# Substitutions in an antibody Fv against an HTH domain protein

The target is a helix-turn-helix (HTH) domain protein from Lachnoanaerobaculum saburreum: MYDKEGNKEGNKEGNKDVSYSDLNETQKVILQAIKNNPNITKREIQEKIGKGKTAVDRGISNLKEKGYIEHIGSNRTGYWKILR

The starting antibody Fv is: VH: EVQLLESGGGLVQPGGSLRLSCGASGFIFNNYRMSWVRQAPQKGLEWVSGIIVSTGTTNYADSVKGRFTISRDNSRNTVYLQMNSLRAEDTAIYYCAKAQVYDDNDSGKVKSAPWGQGTLVTVSS VL: DIVMTQSPDSLAVSLGERATINCKSSQSLLDGFFEKNRLAWYQQKPGQPPKVLISWASIRVSGVPDRFSGSGSGTDFTLTINSLQAEDVAVYFCQQTLSYPWTFGQGTRLEIK

Predicted complex (target, then binder):
Amino acid sequence: MYDKEGNKEGNKEGNKDVSYSDLNETQKVILQAIKNNPNITKREIQEKIGKGKTAVDRGISNLKEKGYIEHIGSNRTGYWKILR
Amino acid sequence: EVQLLESGGGLVQPGGSLRLSCGASGFIFNNYRMSWVRQAPQKGLEWVSGIIVSTGTTNYADSVKGRFTISRDNSRNTVYLQMNSLRAEDTAIYYCAKAQVYDDNDSGKVKSAPWGQGTLVTVSS
Amino acid sequence: DIVMTQSPDSLAVSLGERATINCKSSQSLLDGFFEKNRLAWYQQKPGQPPKVLISWASIRVSGVPDRFSGSGSGTDFTLTINSLQAEDVAVYFCQQTLSYPWTFGQGTRLEIK
């Protein structure tokens, strides 16, 4: 039974993971899909996570406004930059 | 729940400087875009500046570029507006605002994101 | 900069009647990625900060009464208040968030007739 750092809890002053506590489950899975493939399209995200366009658009909007992702380039040829 | 409190306003002469602060609570500060918006007496609203807290990326209205600097301190949950070379037209109430996001509850609505009460800046000789 | 023009500058409407406020932008506010318009409506009562009522042209902020609705697209937008209440007396602003600098309309003052 190991934590991901292999250290005792309570003494990790320098281990600050990115918090996802402000994301719902849909936002977390969208973020993971984008991390796995920064060229992923909205349609591919819909198919991958089993959610409709509206749910994906809302999730992406929240991820952008919360500073997790940024879209670089055009809608057709662009890619996602992960900001944290 | 979300609370924003502006401070640092006051009376200053043209060419002077002030630093505004916006203390934030009730949300994870590092996760949001924050903005300053001003309202001159009996006039409309003017967006002044914004910052993505996590990355430090900033944007400014043309009217303040080169004179105002937005910044943040994550350890204090605070956004700052350093205002230099102040002019009479900078006289306004300065509001701090947090970015809006969709509500998590499937309502299709956007979460409430109240502004602060504002801090008055008066630039007068 | 995208110029936001509201009409009328002021209006008076009887209690229980419908108030309509228009906002016109100098450029389309359609966000090509989300296929929605980046237009918000604000309400400001005397001595208070502005409060967001509507985002994305038609999406109500949580807690805003159903009598407030937004419509329109491209360059022409409308805020409608059905069955006006006394507490709706305020100045209303539209704002675009499509491109920096974000800009507001000049405001519309709503009064009870």

Binder residues carry the prefix H: (heavy chain) or L: (light chain), and target residues carry none. Numbering is sequential along each chain.

The site includes a helical stretch bearing D57, R58, I60, S61, N62, K64, E65 and K66. Further helical residues such as K42 and K53, the strand residue W80, and loop residues including N75, L83 and R84 extend it.

Every structure, and every gain, loss or lack of change described here, is computed rather than measured. Each trial is compared with the reference, the best design so far. The first reference is the starting Fv, which cannot be placed reliably on the target.

## Trial 1

With L:F33H, in CDR-L1, predicted affinity is lower. Histidine offers a smaller, more polar ring, but neither design has a dependable pose, so contacts cannot explain the loss. L:F33 stays.

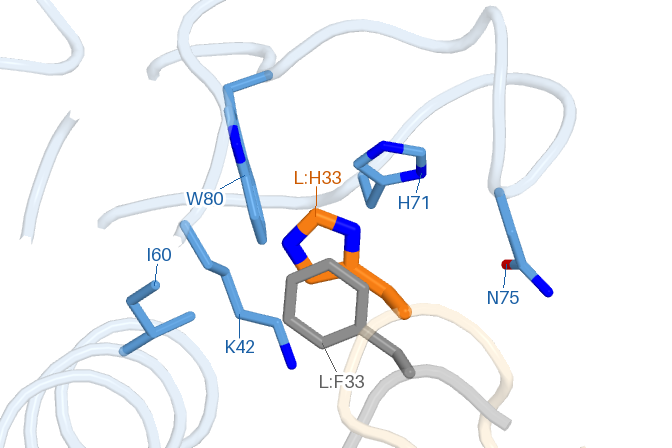
L:F33H is shown near K42, I60 and W80, with the old side chain gray, the new one orange and target residues blue. These views use one predicted model apiece and draw its polar contacts as dashes; the text goes by what most predictions agree on, which may be fewer bonds.

## Trial 2

Combining H:N30E, H:S54T and H:D104L, one in each heavy-chain CDR, is predicted to be damaging. The set adds a negative charge to one loop and removes one from another. Placement remains uncertain and the cause unresolved, and the reference is unchanged.

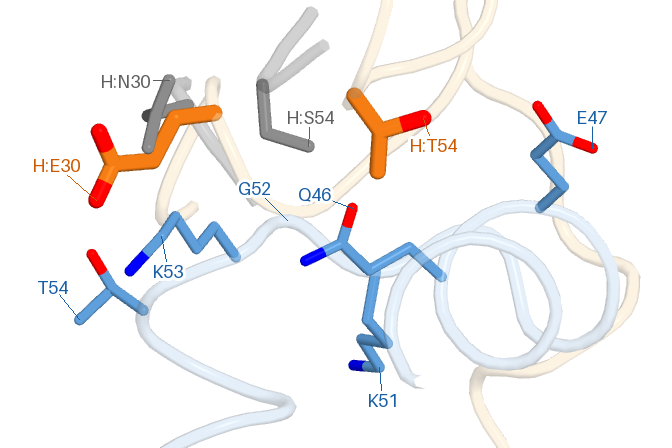
H:S54T and H:N30E appear with Q46, E47, K51 and K53, the old binder laid onto the new pose.

## Trial 3

After H:A99S and H:N105D, both in CDR-H3, predicted binding is stronger. The Fv now adopts a well-defined pose, yet H:S99 only grazes E65 and H:D105 has no consistent partner. An indirect effect on loop shape, or added negative charge facing a lysine-rich site, is possible. Both substitutions enter the reference, their contributions unseparated.

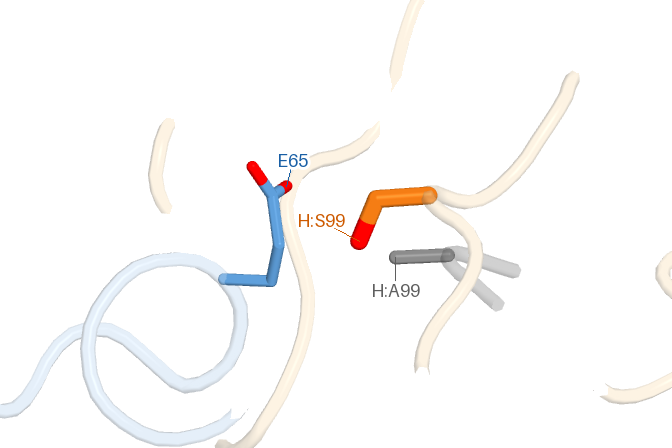
H:A99S is shown beside E65.

## Trial 4

The pair L:F33Y and L:F34L gives much lower predicted affinity. In the reference, L:F33 rests against K42, I60 and W80 and makes a backbone hydrogen bond to K42, while L:F34 covers D57, I60 and S61. The variant has no reliable pose. An added hydroxyl or a lost ring may suit the nonpolar surface around I60 poorly. Both phenylalanines remain.

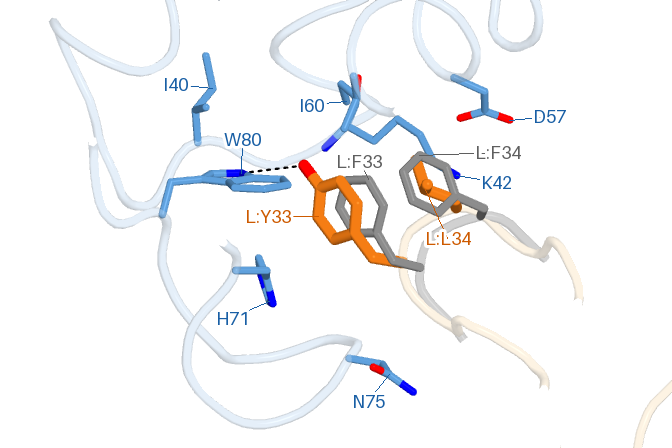
L:F33Y and L:F34L are drawn with K42, D57, I60 and W80.

## Trial 5

Together, H:S54T and H:Q100Y are predicted to be severely damaging. Beforehand, H:S54 in CDR-H2 lies against R84 and H:Q100 in CDR-H3 just reaches E65; afterwards the binding mode is uncertain. Both replacements add bulk, so crowding is plausible at either position. Neither is kept.

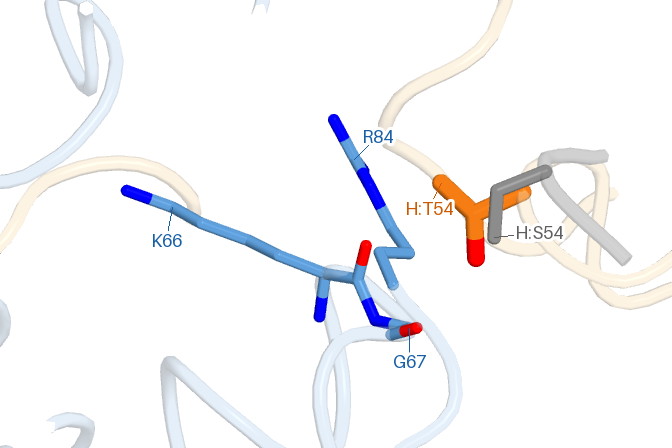
H:S54T appears with K66, G67 and R84, the variant laid onto the earlier design's pose.

## Trial 6

With H:V101L, predicted affinity is higher. Valine at this CDR-H3 position contacts N62 and K66, and leucine keeps both while adding E65. Its extra carbon probably extends its reach over the helix, where even charged side chains offer nonpolar methylene groups. H:L101 joins the reference.

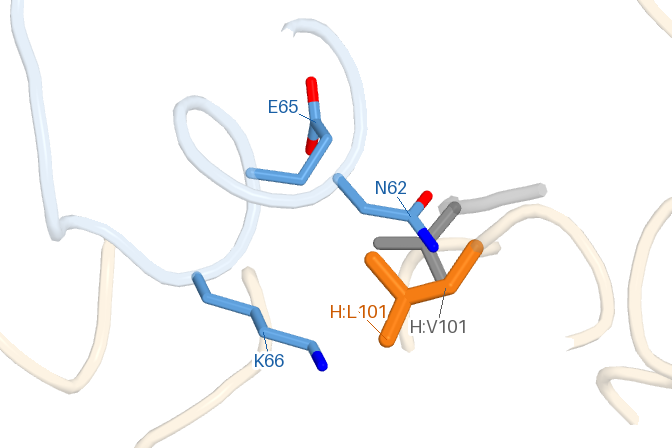
H:V101L is shown with N62, E65 and K66.

## Trial 7

Introducing H:F27H and L:W56V makes predicted binding far weaker. Neither H:F27 nor its replacement holds a contact with the target. In CDR-L2, L:W56 skims S61, a contact that valine loses. The Fv also docks differently, which suggests that one or both aromatic residues support the binding loops. The pair is discarded.

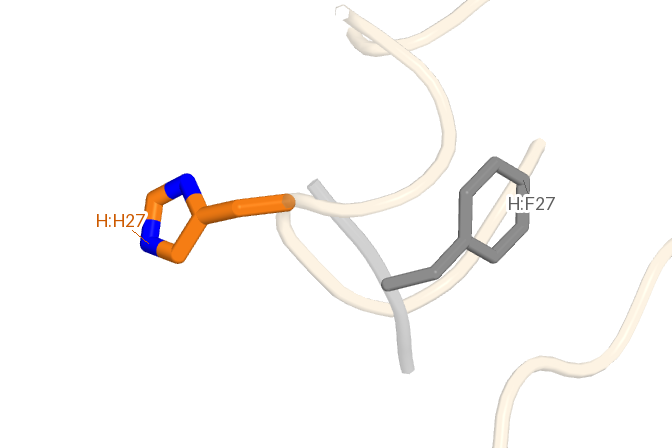
H:F27H is shown with the old binder laid onto the new pose and no target residue close enough to draw.

## Trial 8

The set H:G26Y, H:N30G and H:L101S is predicted to be highly damaging. In the reference, H:G26 has no lasting target contact, H:N30 brushes K66 and R84, and H:L101 sits against N62, E65 and K66. The variant cannot be docked with confidence. Small, polar serine may forfeit the leucine's packing, although moving a glycine within CDR-H1 could also reshape that loop. The reference stands.

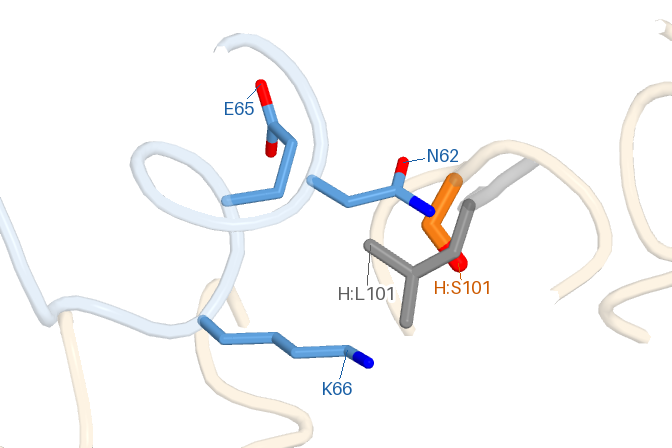
H:L101S is drawn beside N62, E65 and K66.

## Trial 9

With H:L101F and H:Y102D, predicted affinity is much lower. Next to the leucine, H:Y102 lies across R58, S61 and N62 and forms a backbone hydrogen bond to N62. No dependable pose survives the change. Phenylalanine may be too bulky, or aspartate may fail to replace the tyrosine's broad surface despite the nearby charge of R58. Neither is carried forward.

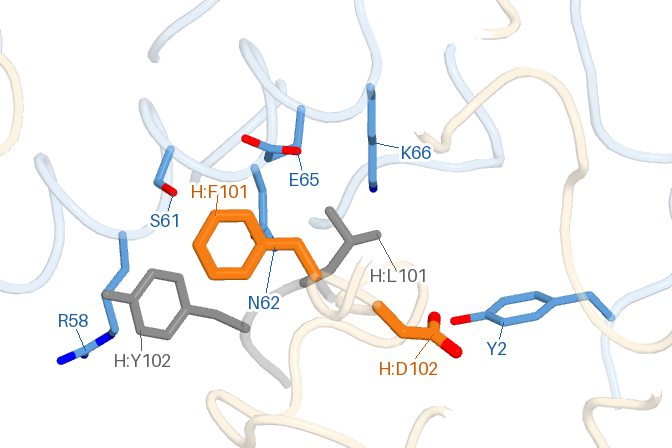
H:L101F and H:Y102D appear with R58, S61, N62, E65 and K66, the variant laid onto the earlier design's pose.

## Trial 10

L:F33T with L:W56H leaves predicted binding much weaker. In the current reference, L:F33 contacts K42, I60, H71, N75 and W80, whereas L:W56 only edges up to S61. The variant's placement is uncertain. Threonine probably cannot fill the space of a phenyl ring, but losing the tryptophan may matter too. Both original residues stay.

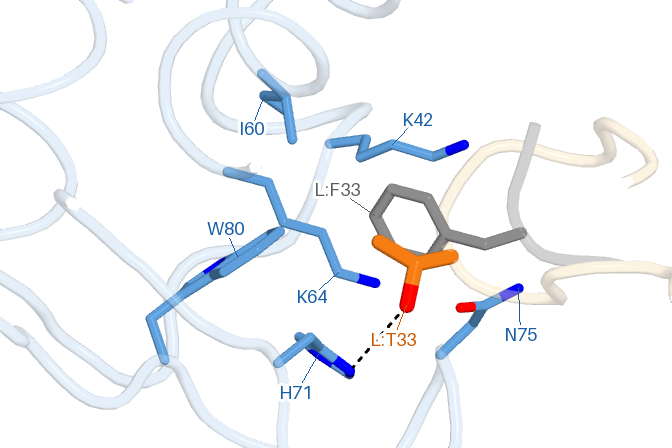
L:F33T is shown among K42, I60, H71, N75 and W80.

## Trial 11

The combination of H:I28T, H:T55V and L:G32E is predicted to be advantageous. H:T28 gives up the isoleucine's contact with D22, and L:E32 keeps the backbone hydrogen bond that glycine makes to N75. Where H:T55 scarcely meets L83, H:V55 settles against L83 and R84, and neighbouring H:S54 picks up contact with R84.

Exchanging a hydroxyl for a methyl group plausibly suits L83 and the aliphatic stem of R84, although valine's share of the gain is not isolated. All three substitutions pass into the reference.

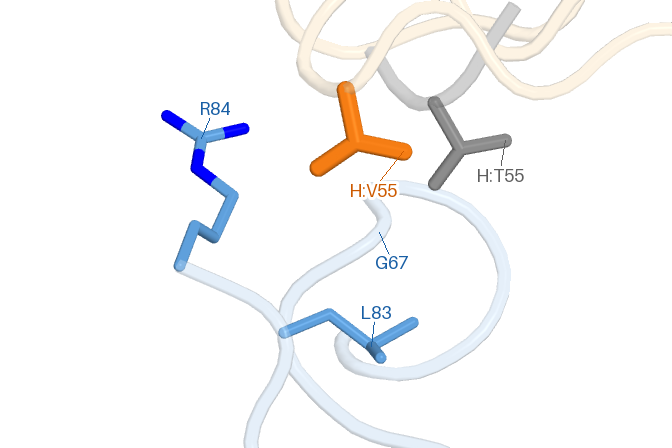
H:T55V is drawn with G67, L83 and R84.

## Trial 12

When H:V55T, H:S99A and L:E32G restore three starting residues, predicted affinity is far lower. H:T55 makes only glancing contact with G67 and L83, L:G32 loses the hydrogen bond to N75, and H:A99 grazes E65 as serine does. The pose shifts, and H:R33 no longer packs against E65. At least one of the replaced residues therefore seems to help seat the Fv, and the reference keeps all three.

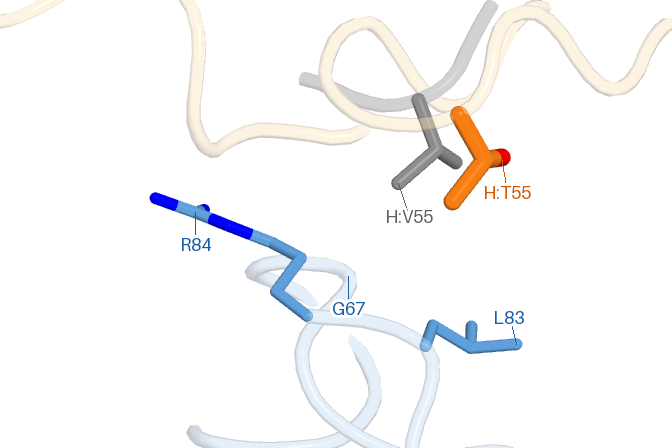
H:V55T is drawn with G67, L83 and R84.

## Trial 13

H:D106V, L:F33H and L:R38S together make predicted binding far weaker. In the reference, H:D106 lightly touches R58, L:F33 lies against K42, I60, N75 and W80, and L:R38 sits near the similarly charged K64. Any relief of that repulsion is outweighed, and the pose becomes unreliable. L:F33H is a likely contributor, since it lowers predicted affinity alone in trial 1. The set is dropped.

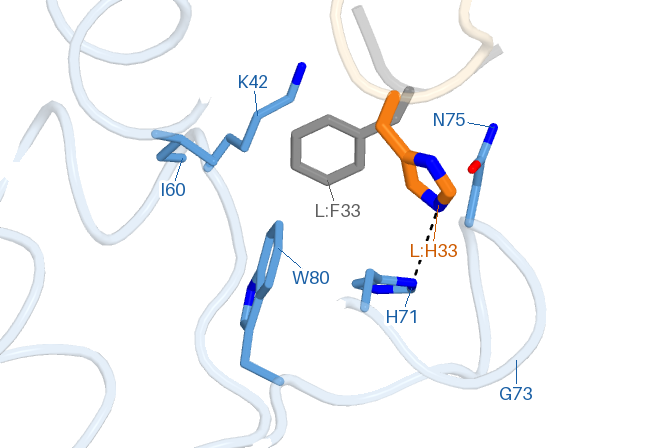
L:F33H appears with K42, I60, N75 and W80.

## Trial 14

The substitution H:R33M, in CDR-H1, is predicted to be severely damaging. Arginine lies against E65 and forms a salt bridge with it, whereas methionine hardly reaches it. Methionine is long but uncharged, so the loss probably reflects the missing charge pair and the packing that accompanies it. H:R33 is retained.

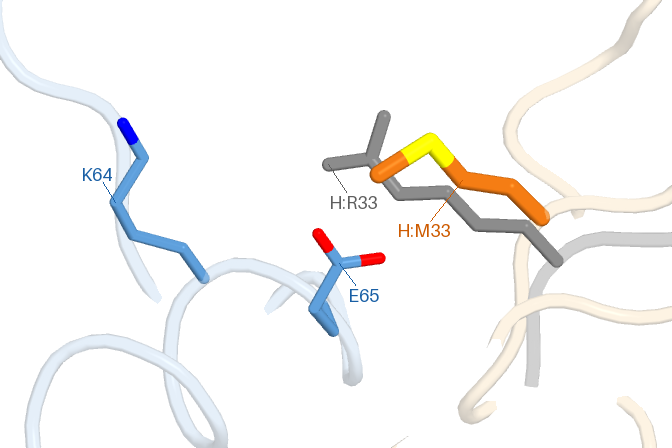
H:R33M is shown beside K64 and E65.

## Trial 15

With H:Y32H and L:F34L, predicted affinity is much lower. H:Y32 and its replacement both make marginal contact with E65. L:L34 preserves the phenylalanine's contacts with D57, I60 and S61 but loses K64. A preference for the larger ring would also fit trial 4, though neither trial tests L:F34L alone. The reference is unchanged.

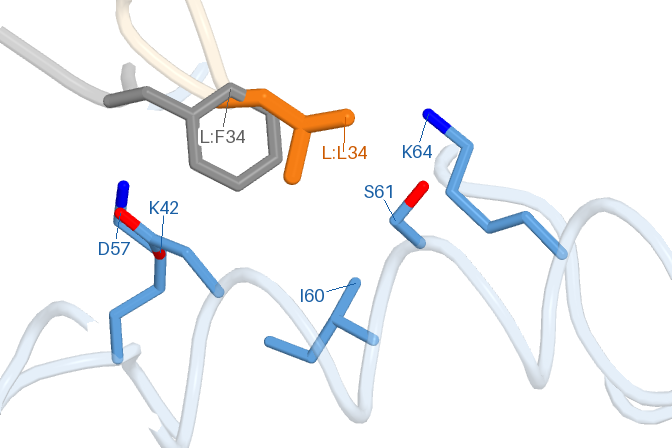
L:F34L is drawn with D57, I60, S61 and K64.

## What the target wants from a binder

The best design is that of trial 11, with far higher predicted affinity than the start. It carries H:I28T, H:T55V, H:A99S, H:V101L, H:N105D and L:G32E.

Its sequence is: VH: EVQLLESGGGLVQPGGSLRLSCGASGFTFNNYRMSWVRQAPQKGLEWVSGIIVSVGTTNYADSVKGRFTISRDNSRNTVYLQMNSLRAEDTAIYYCAKSQLYDDDDSGKVKSAPWGQGTLVTVSS VL: DIVMTQSPDSLAVSLGERATINCKSSQSLLDEFFEKNRLAWYQQKPGQPPKVLISWASIRVSGVPDRFSGSGSGTDFTLTINSLQAEDVAVYFCQQTLSYPWTFGQGTRLEIK

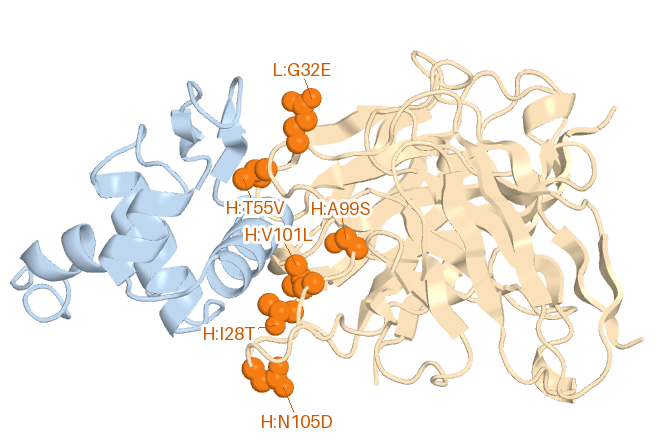
The final complex has the target pale blue, the binder pale orange and side chains that differ from the start as orange spheres.

The predictions favor nonpolar packing combined with a well-placed charge pair. Single substitutions support a phenyl ring at L:F33 against K42, I60 and W80, a leucine at H:L101 across N62, E65 and K66, and the positive charge of H:R33 opposite E65. Combined substitutions point, less certainly, to aromatic rings at L:F34 and H:Y102 along the helix, and a small hydrophobic side chain at H:V55 against L83 and R84.

Polar contacts complete the modelled interface. They include hydrogen bonds from H:S54 to the K66 backbone, from H:D104 to N24 and Q27, and from the L:E32 backbone to N75, as well as an untested salt bridge between L:E35 and K53.

The predictions disfavor making the central rings smaller or more polar, neutralizing H:R33, and reverting H:V55, H:S99 and L:E32 together. They also advise caution with H:F27 and L:W56, whose joint replacement sharply lowers predicted affinity even though they make little or no contact with the target.